The target is an AraC-type arabinose-binding/dimerisation domain-containing protein from a Gemmatimonadota bacterium; the sequence used may represent a single domain.

Target sequence: MPRYTYRRLSRLPLSEEGLRRYVELTMPDALPGVSVRHTVMRPGADIPVTTEDVGQLFLTVSGRGVMLLDGDRIEVSANEVVFVPARCPCGLQTLGGTDWVYLLVQSGE

Starting binder, a 79-residue minibinder: SSEIRKLIKEAEEEMFRRLSQAYERYQKLYSEIEEEEEEGGGGEEAEDKETEALISFAQAAVVAFLEFLKLRKALRALA

Co-folded model of the target and the binder:
Amino acid sequence: MPRYTYRRLSRLPLSEEGLRRYVELTMPDALPGVSVRHTVMRPGADIPVTTEDVGQLFLTVSGRGVMLLDGDRIEVSANEVVFVPARCPCGLQTLGGTDWVYLLVQSGE
Amino acid sequence: SSEIRKLIKEAEEEMFRRLSQAYERYQKLYSEIEEEEEEGGGGEEAEDKETEALISFAQAAVVAFLEFLKLRKALRALA
């Protein structure tokens, strides 16, 4: 298996969506339909509840967030992982005054 | 069907165990890099090491997640 390739995050193409920013992490052996994003949700960020056709894995690296999952409110912080199945309604809000940083892994399943 | 749901839950728990282990390794590496930065070794090298640690964690997470999804798909096909 090829080893991963790294680059400083500041040198990767940055995507900005208001108060949510992310970079796509390129994996040498990435399988089709899999993406990994290092995401920064700034204080005040609020992503409305929506659904995705793919499963999503949220791994909080630092900070705190709120996940609105199928009508439930779940607070997350560092070292917490949430699996959101495909089509599960999911909303995201940064909690508190610091950035909520997470890795998002998405698969076409 | 009840047996299949139990097996899927066990697979999910195994994925979480692997993710927790990968996170612990990442957290240790990150702490070591932060200590070096405080001792005057920061700058571009510290940022490079932090990025490498993050990508290594991401790679481990992708492997654990994909293995779980593959097993879940196979188990659902038996239901």
């Amino acid at each position: 298996m090829p080893r991963y390739t790294y680059r400083r995050l500041s040198r990767l193409p940055l995507s900005e969506e208001g108060l949510r920013r992310y970079v796509e992490l390129t994996m040498p052996d990435a399988l089709p339909g899999v993406s990994v994003r290092h995401t920064v949700m700034r204080p005040g960020a609020d992503i409305p509840v929506t659904t995705e056709d793919v499963g999503q894995l949220f791994l909080t690296v630092s900070g705190r967030g709120v996940m609105l999952l199928d009508g439930d409110r779940i607070e997350v912080s560092a070292n917490e992982v949430v699996f959101v199945p495909a089509r599960c309604p999911c909303g995201l809000q940064t909690l508190g005054g610091t950035d909520w940083v997470y890795l998002l892994v998405q698969s076409g399943e | 069907s009840s047996e299949i749901r139990k097996l899927i839950k066990e697979a999910e728990e195994e994925m979480f165990r692997r993710l927790s282990q990968a996170y612990e390794r990442y957290q240790k590496l990150y702490s070591e890099i932060e200590e070096e930065e405080e001792e005057g070794g920061g700058g571009e090298e510290a940022e490079d090491k932090e990025t490498e640690a993050l990508i290594s964690f991401a790679q481990a997470a992708v492997v654990a997640f994909l293995e779980f999804l593959k097993l879940r798909k196979a188990l659902r096909a038996l239901a």

The site is a largely hydrophobic strand surface, including target V34, L57, L59, V61, V81, F83, L103 and V105, bordered by an N-terminal stretch carrying Y4, Y6 and R8. The binder meets it with two helices. All structures and binding effects described here are computed, not measured. Mutations always refer to the binder, and each round is made on and compared with the template, the best design up to that point.

In round 1, the binder is altered by E52D and F65Y. Its predicted grip on the target is thereby loosened. In helix 2 of the template, E52 hydrogen-bonds to target Y4 and lies against Y6, while F65 rests on target L57, F83 and V105. The variant cannot be placed reliably. A shorter acid may fall short of the tyrosines, and a hydroxyl may be costly among nonpolar side chains, but the two effects are not separated.

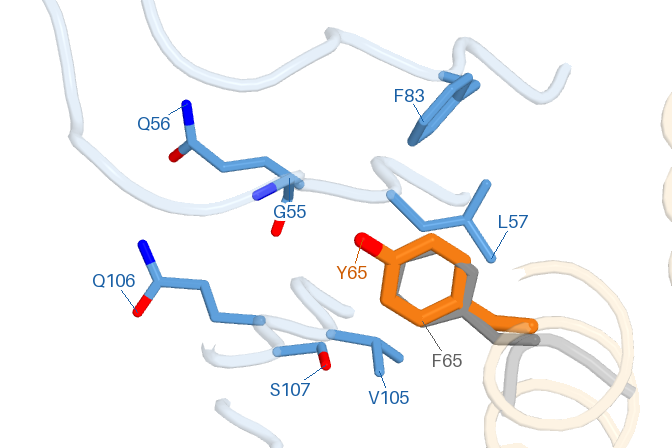
F65Y, with the variant laid onto the template's pose near target L57, F83 and V105; in all close-ups the old side chain is gray, the new one orange and target residues blue. Dashes in these pictures mark polar contacts in a single prediction; some don't hold up in repeat predictions, and the text doesn't count them.

The round 2 variant, L19R with I55L, is expected to bind less strongly. Binder L19, in helix 1, sits against target L57, L59 and V81, and I55, in helix 2, against target Y6. No dependable binding mode emerges. Putting a charge into a hydrophobic patch seems the likelier cause, although the change of branching at 55 may contribute.

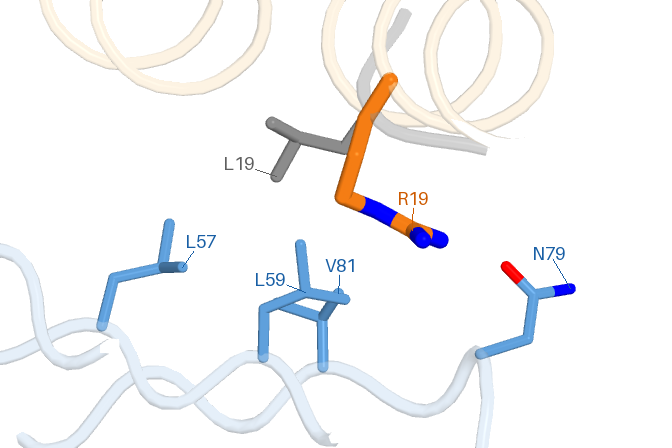
L19R beside target L57, L59, N79 and V81.

The L54E and F68I changes of round 3 hurt predicted binding. Binder L54 nestles among target L9, H38 and L103, and F68 leans on target F83. The variant's position on the target is uncertain. Glutamate would be expensive to strip of water between leucines, and isoleucine gives up an aromatic pairing, so either could be responsible.

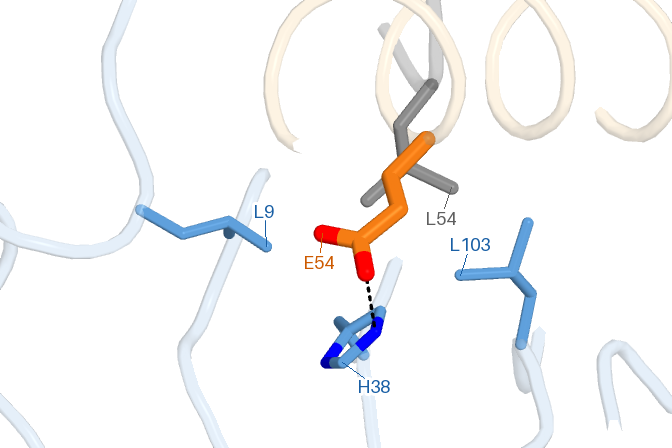
L54E among target L9, H38 and L103.

For Y23F, in round 4, predicted affinity is higher than the template's. Binder Y23, in helix 1, hydrogen-bonds to the backbone of target V61 and contacts A78 and N79. Phenylalanine loses that bond, keeps the other contacts and settles against V61 itself. Apparently the hydrogen bond does not repay the cost of burying a hydroxyl here. Y23F is carried forward.

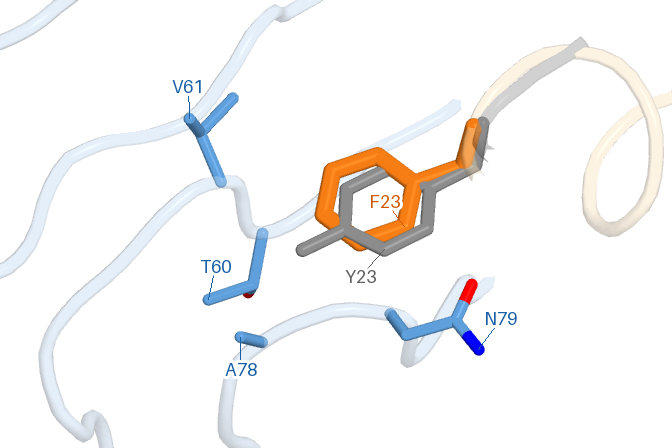
Y23F with target T60, V61, A78 and N79.

Round 5 introduces I55T, A58V and F68M; relative to the template, modelled binding deteriorates. Binder V58 presses on target L25, M27 and V36, which alanine only grazes. T55 trades a faint contact with target Y6 for an equally faint one with M27, and M68 still meets target F83. The binder also shifts: its S20 gains a hydrogen bond to target N79, but its L19 leaves target L57 and its E44 loses the salt bridge to target R8. The extra bulk at 58 may displace the helix, so that a local gain costs contacts elsewhere.

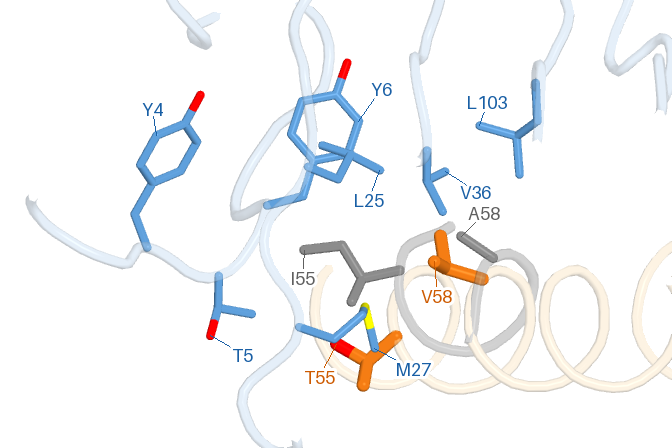
A58V and I55T near target Y6, L25, M27 and V36.

In round 6, the binder receives F16H and E44D, and its computed grip tightens. In helix 1, H16 keeps the phenylalanine's contact with target V81 but not that with F83. In helix 2, D44 preserves the salt bridge to target R8 with a shorter side chain, and binder A61 comes into contact with target L59. These small differences do not clearly explain the gain. Both mutations join the template.

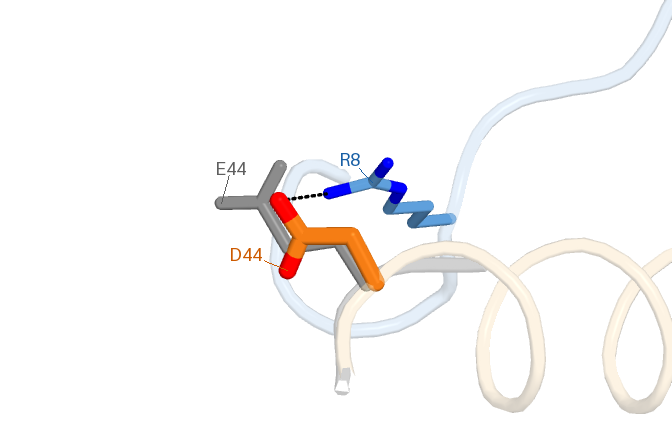
E44D next to target R8.

The round 7 variant, carrying S20P, F65Y and L66M, is predicted to bind far less strongly. In the template, S20 just brushes target N79, F65 lies against target Q56, L57, F83 and V105, and L66 covers target L31 and V34. The calculation finds no convincing complex. Proline lacks a backbone NH and probably disrupts helix 1, while tyrosine again brings a polar group to position 65.

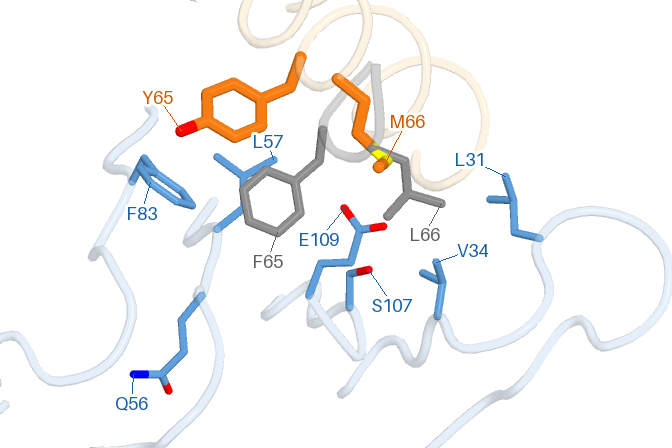
F65Y and L66M with target L31, V34, L57 and F83.

Together, D44L, A61Y and L66A in round 8 hurt predicted binding severely. The template residues contact target R8, L59, and the L31 and V34 pair, respectively, and the variant has no well-defined placement. Leucine cannot form the salt bridge, tyrosine may be too large for a spot where alanine already reaches the target, and alanine at 66 removes hydrophobic surface. Their shares of the loss are unknown.

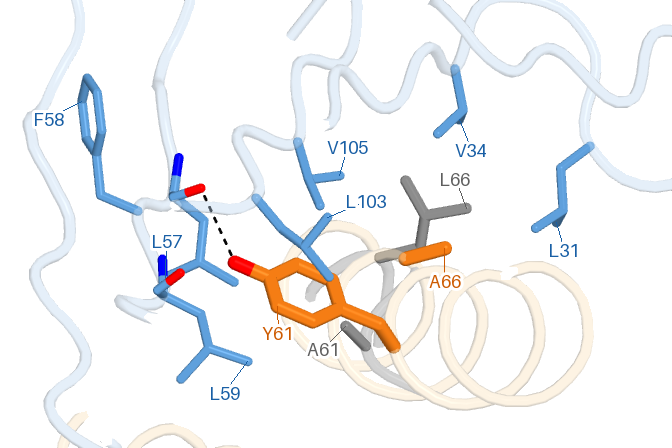
A61Y and L66A near target L31, V34, L59 and L103.

For Q27N with Q59V, in round 9, computed affinity is much lower. Binder Q27, in helix 1, has no lasting contact with the target, whereas Q59, in helix 2, reaches target Y4 and M27. How the variant would sit is unresolved. Valine may be too short to reach these residues, and both replacements favor helices less than glutamine does, which could unsettle the binder itself.

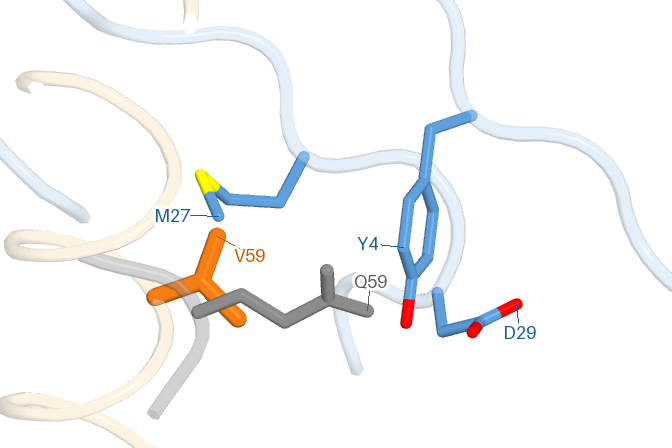
Q59V near target Y4, M27 and D29, with the variant superimposed on the template's pose.

Round 10 brings F57L and L66K; relative to the template, predicted binding improves. At binder position 57, leucine retains target L103 but gives up L59 in this model. K66 stays on target V34 and releases L31, presumably using its aliphatic stem while its charge remains in water. Binder F65 gains target G55, and binder L19 loses target L57. A smaller residue at 57 may let helix 2 seat better, but the contacts do not establish this. Both mutations are retained.

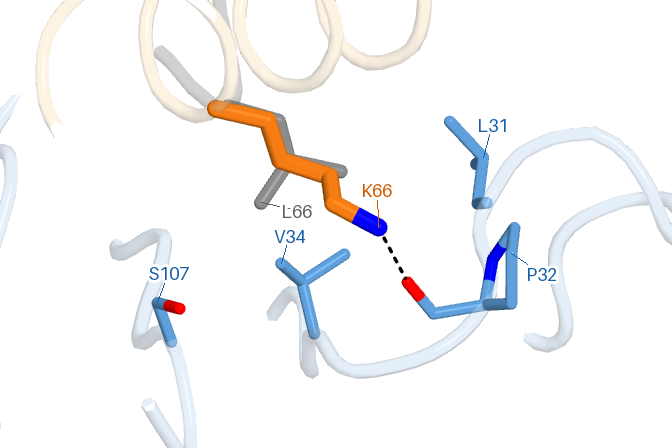
L66K alongside target L31, P32, V34 and S107.

In round 11, the binder is altered by F65R and F68P, and its modelled grip is greatly loosened. F65 occupies the surface formed by target G55, Q56, L57, F83 and V105, and F68 adjoins the same F83. No credible bound arrangement is found. Arginine would bring charge into this mostly nonpolar site, and proline would probably kink helix 2 beside it.

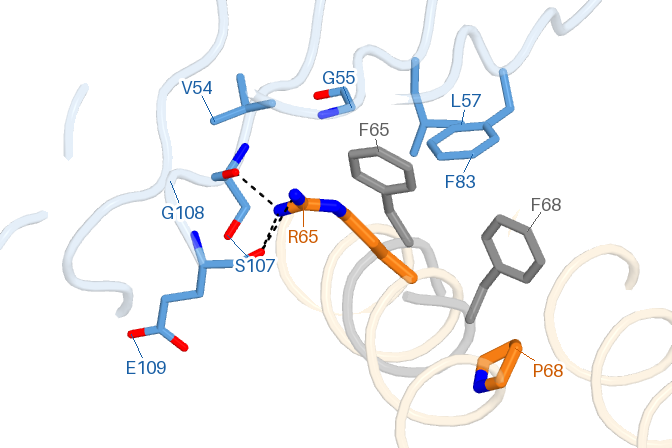
F65R and F68P near target G55, L57, F83 and E109.

The round 12 variant, L57Q with F65W, is expected to bind much less strongly. Binder L57 ordinarily rests on target L103, and F65 fills the site between target F83 and V105. The variant does not dock with any certainty. Glutamine puts an amide against a leucine, and tryptophan, though aromatic, may exceed the space available.

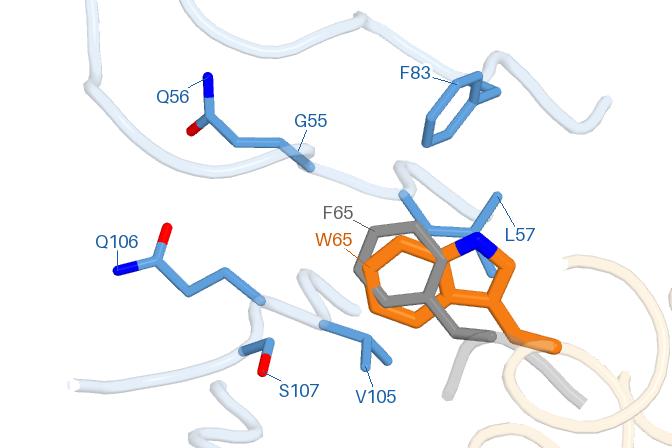
F65W with target Q56, L57, F83 and V105.

The L54M, I55F and Q59F changes of round 13 help predicted binding. M54 keeps target L9, H38 and L103 and extends to V61. F55 retains the isoleucine's contacts with target Y6, L25 and M27, and adds both packing and a backbone hydrogen bond with Y4. F59 exchanges target M27 for M1 and P2, while binder T51 gains a hydrogen bond to the backbone of target L9. The larger nonpolar side chains appear to engage the target's N-terminal stretch more fully, although none can be credited alone. All three enter the template.

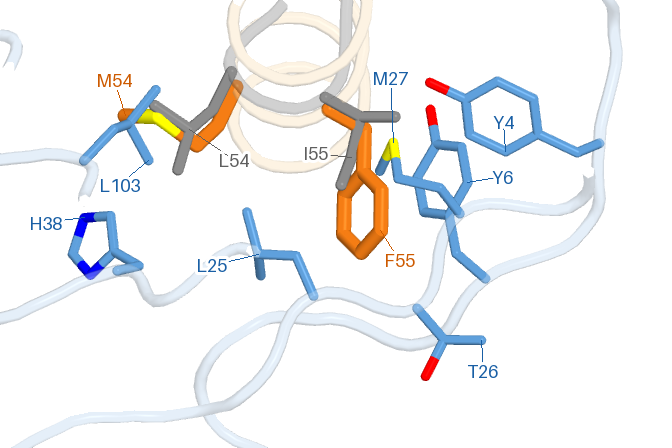
I55F and L54M among target Y4, Y6, L25, M27, H38 and L103.

For E12K, in round 14, predicted affinity is far lower. Binder E12, in helix 1, lies against target F83, whereas lysine finds no stable partner. Binder D48, F65 and F68 pick up contacts with target Y6, Q106 and L57, respectively, but binder M15, F55 and F59 lose target L57, Y4 and P2. The charge reversal may disturb how the helices sit. No salt bridge to the target is lost, however, and the contacts leave the size of the effect unexplained.

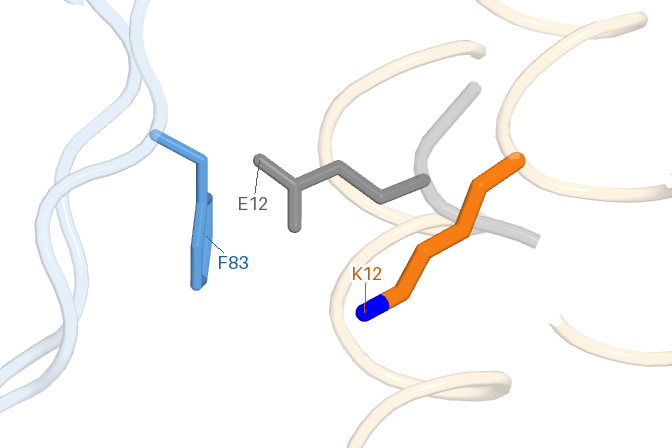
E12K beside target F83.

Round 15 tests F65N; relative to the template, computed binding deteriorates sharply. The ring that spans target G55, Q56, L57, F83 and V105 gives way to a small amide, and no trustworthy complex remains. Here the loss belongs to position 65 alone. Considered with the tyrosine, arginine and tryptophan variants, it suggests a site that needs both the size and the nonpolar character of phenylalanine.

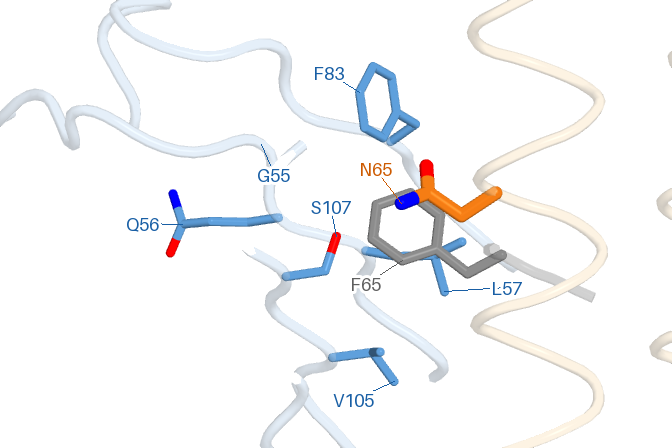
F65N with target G55, L57, F83 and V105.

In round 16, the binder is altered by T51S, and its predicted grip stays about as it was. Serine keeps the contact with target R8 and the hydrogen bond to the L9 backbone, but lets go of Y6, while binder F55 gains target L9. The hydroxyl seems to matter more than threonine's methyl group. The template is unchanged.

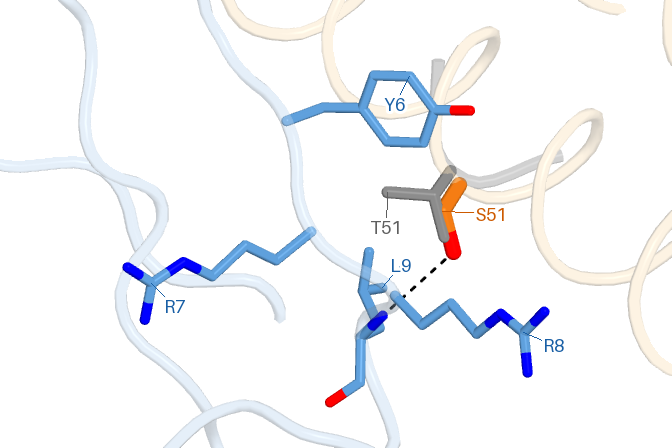
T51S along target Y6, R7, R8 and L9.

The round 17 variant, T51S with M54I, probably binds about as strongly as the template. S51 here preserves all of the threonine's contacts. I54 holds target L9 and H38 but no longer reaches V61 or L103. Binder A58 takes up target L103 and F55 touches target L9, which may compensate. Neither mutation is kept.

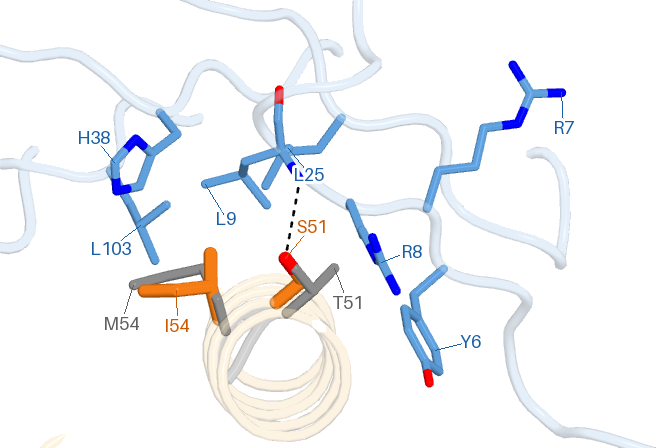
M54I and T51S near target Y6, R8, L9, H38 and L103.

The combination of T51S, M54I and L69M in round 18 is roughly neutral for predicted binding. Positions 51 and 54 behave as in round 17, and M69, in helix 2, meets target F83 just as leucine does. Binder V62 gains target V36, while binder S20 loses its hydrogen bond to target N79. Methionine appears to be an adequate substitute, but the template stands.

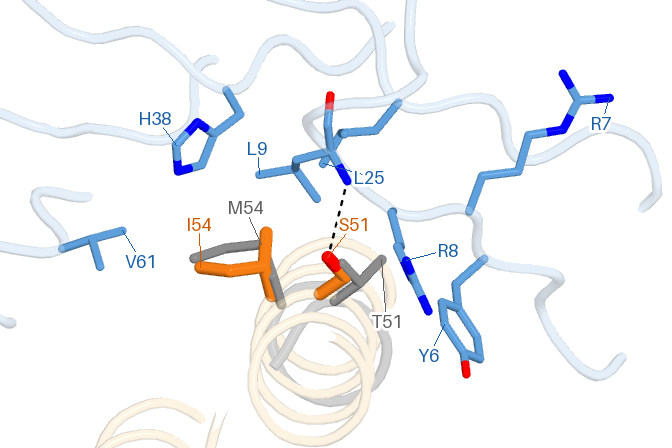
M54I and T51S with target Y6, R8, L9, H38 and V61.

The best design overall is that of round 13, which carries F16H, Y23F, E44D, L54M, I55F, F57L, Q59F and L66K. Its interface is modelled with confidence, and it is predicted to bind far better than the starting binder.

Final sequence: SSEIRKLIKEAEEEMHRRLSQAFERYQKLYSEIEEEEEEGGGGDEAEDKETEAMFSLAFAAVVAFKEFLKLRKALRALA

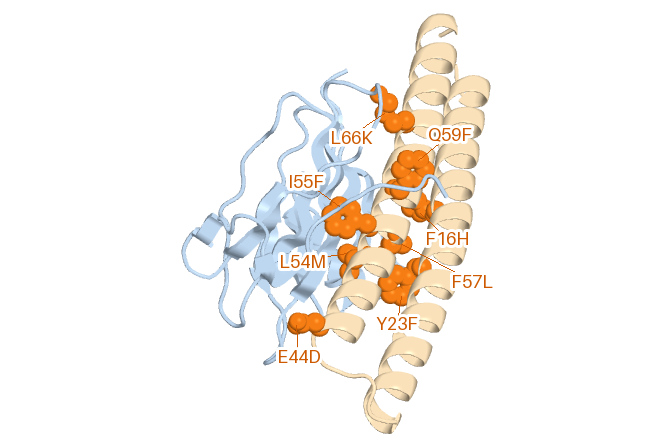
The final complex, with the target in pale blue, the binder in pale orange and side chains that differ from the start as orange spheres.

The predictions favor a binder that covers the target's strands with closely fitted nonpolar side chains. Single mutations give the clearest evidence: phenylalanine at binder 65 against target L57, F83 and V105, phenylalanine over tyrosine at 23 against target V61, and glutamate over lysine at 12. Evidence from combined mutations supports leucine at binder 19 and 57, methionine or isoleucine at 54, and aromatic rings at 55 and 59 facing the target's N-terminus. Binder F68, L69 and R72 complete the cover of target F83.

At the edge of the site, the models favor acidic residues at binder 44 and 48 for target R8, and threonine or serine at 51 for the target L9 backbone. They accommodate histidine at 16 and lysine at 66. Features to avoid, mostly inferred from mutations made together, are charged or polar groups at binder 19, 54, 57 and 65, added bulk at 58, 61 and 65, and proline within either helix.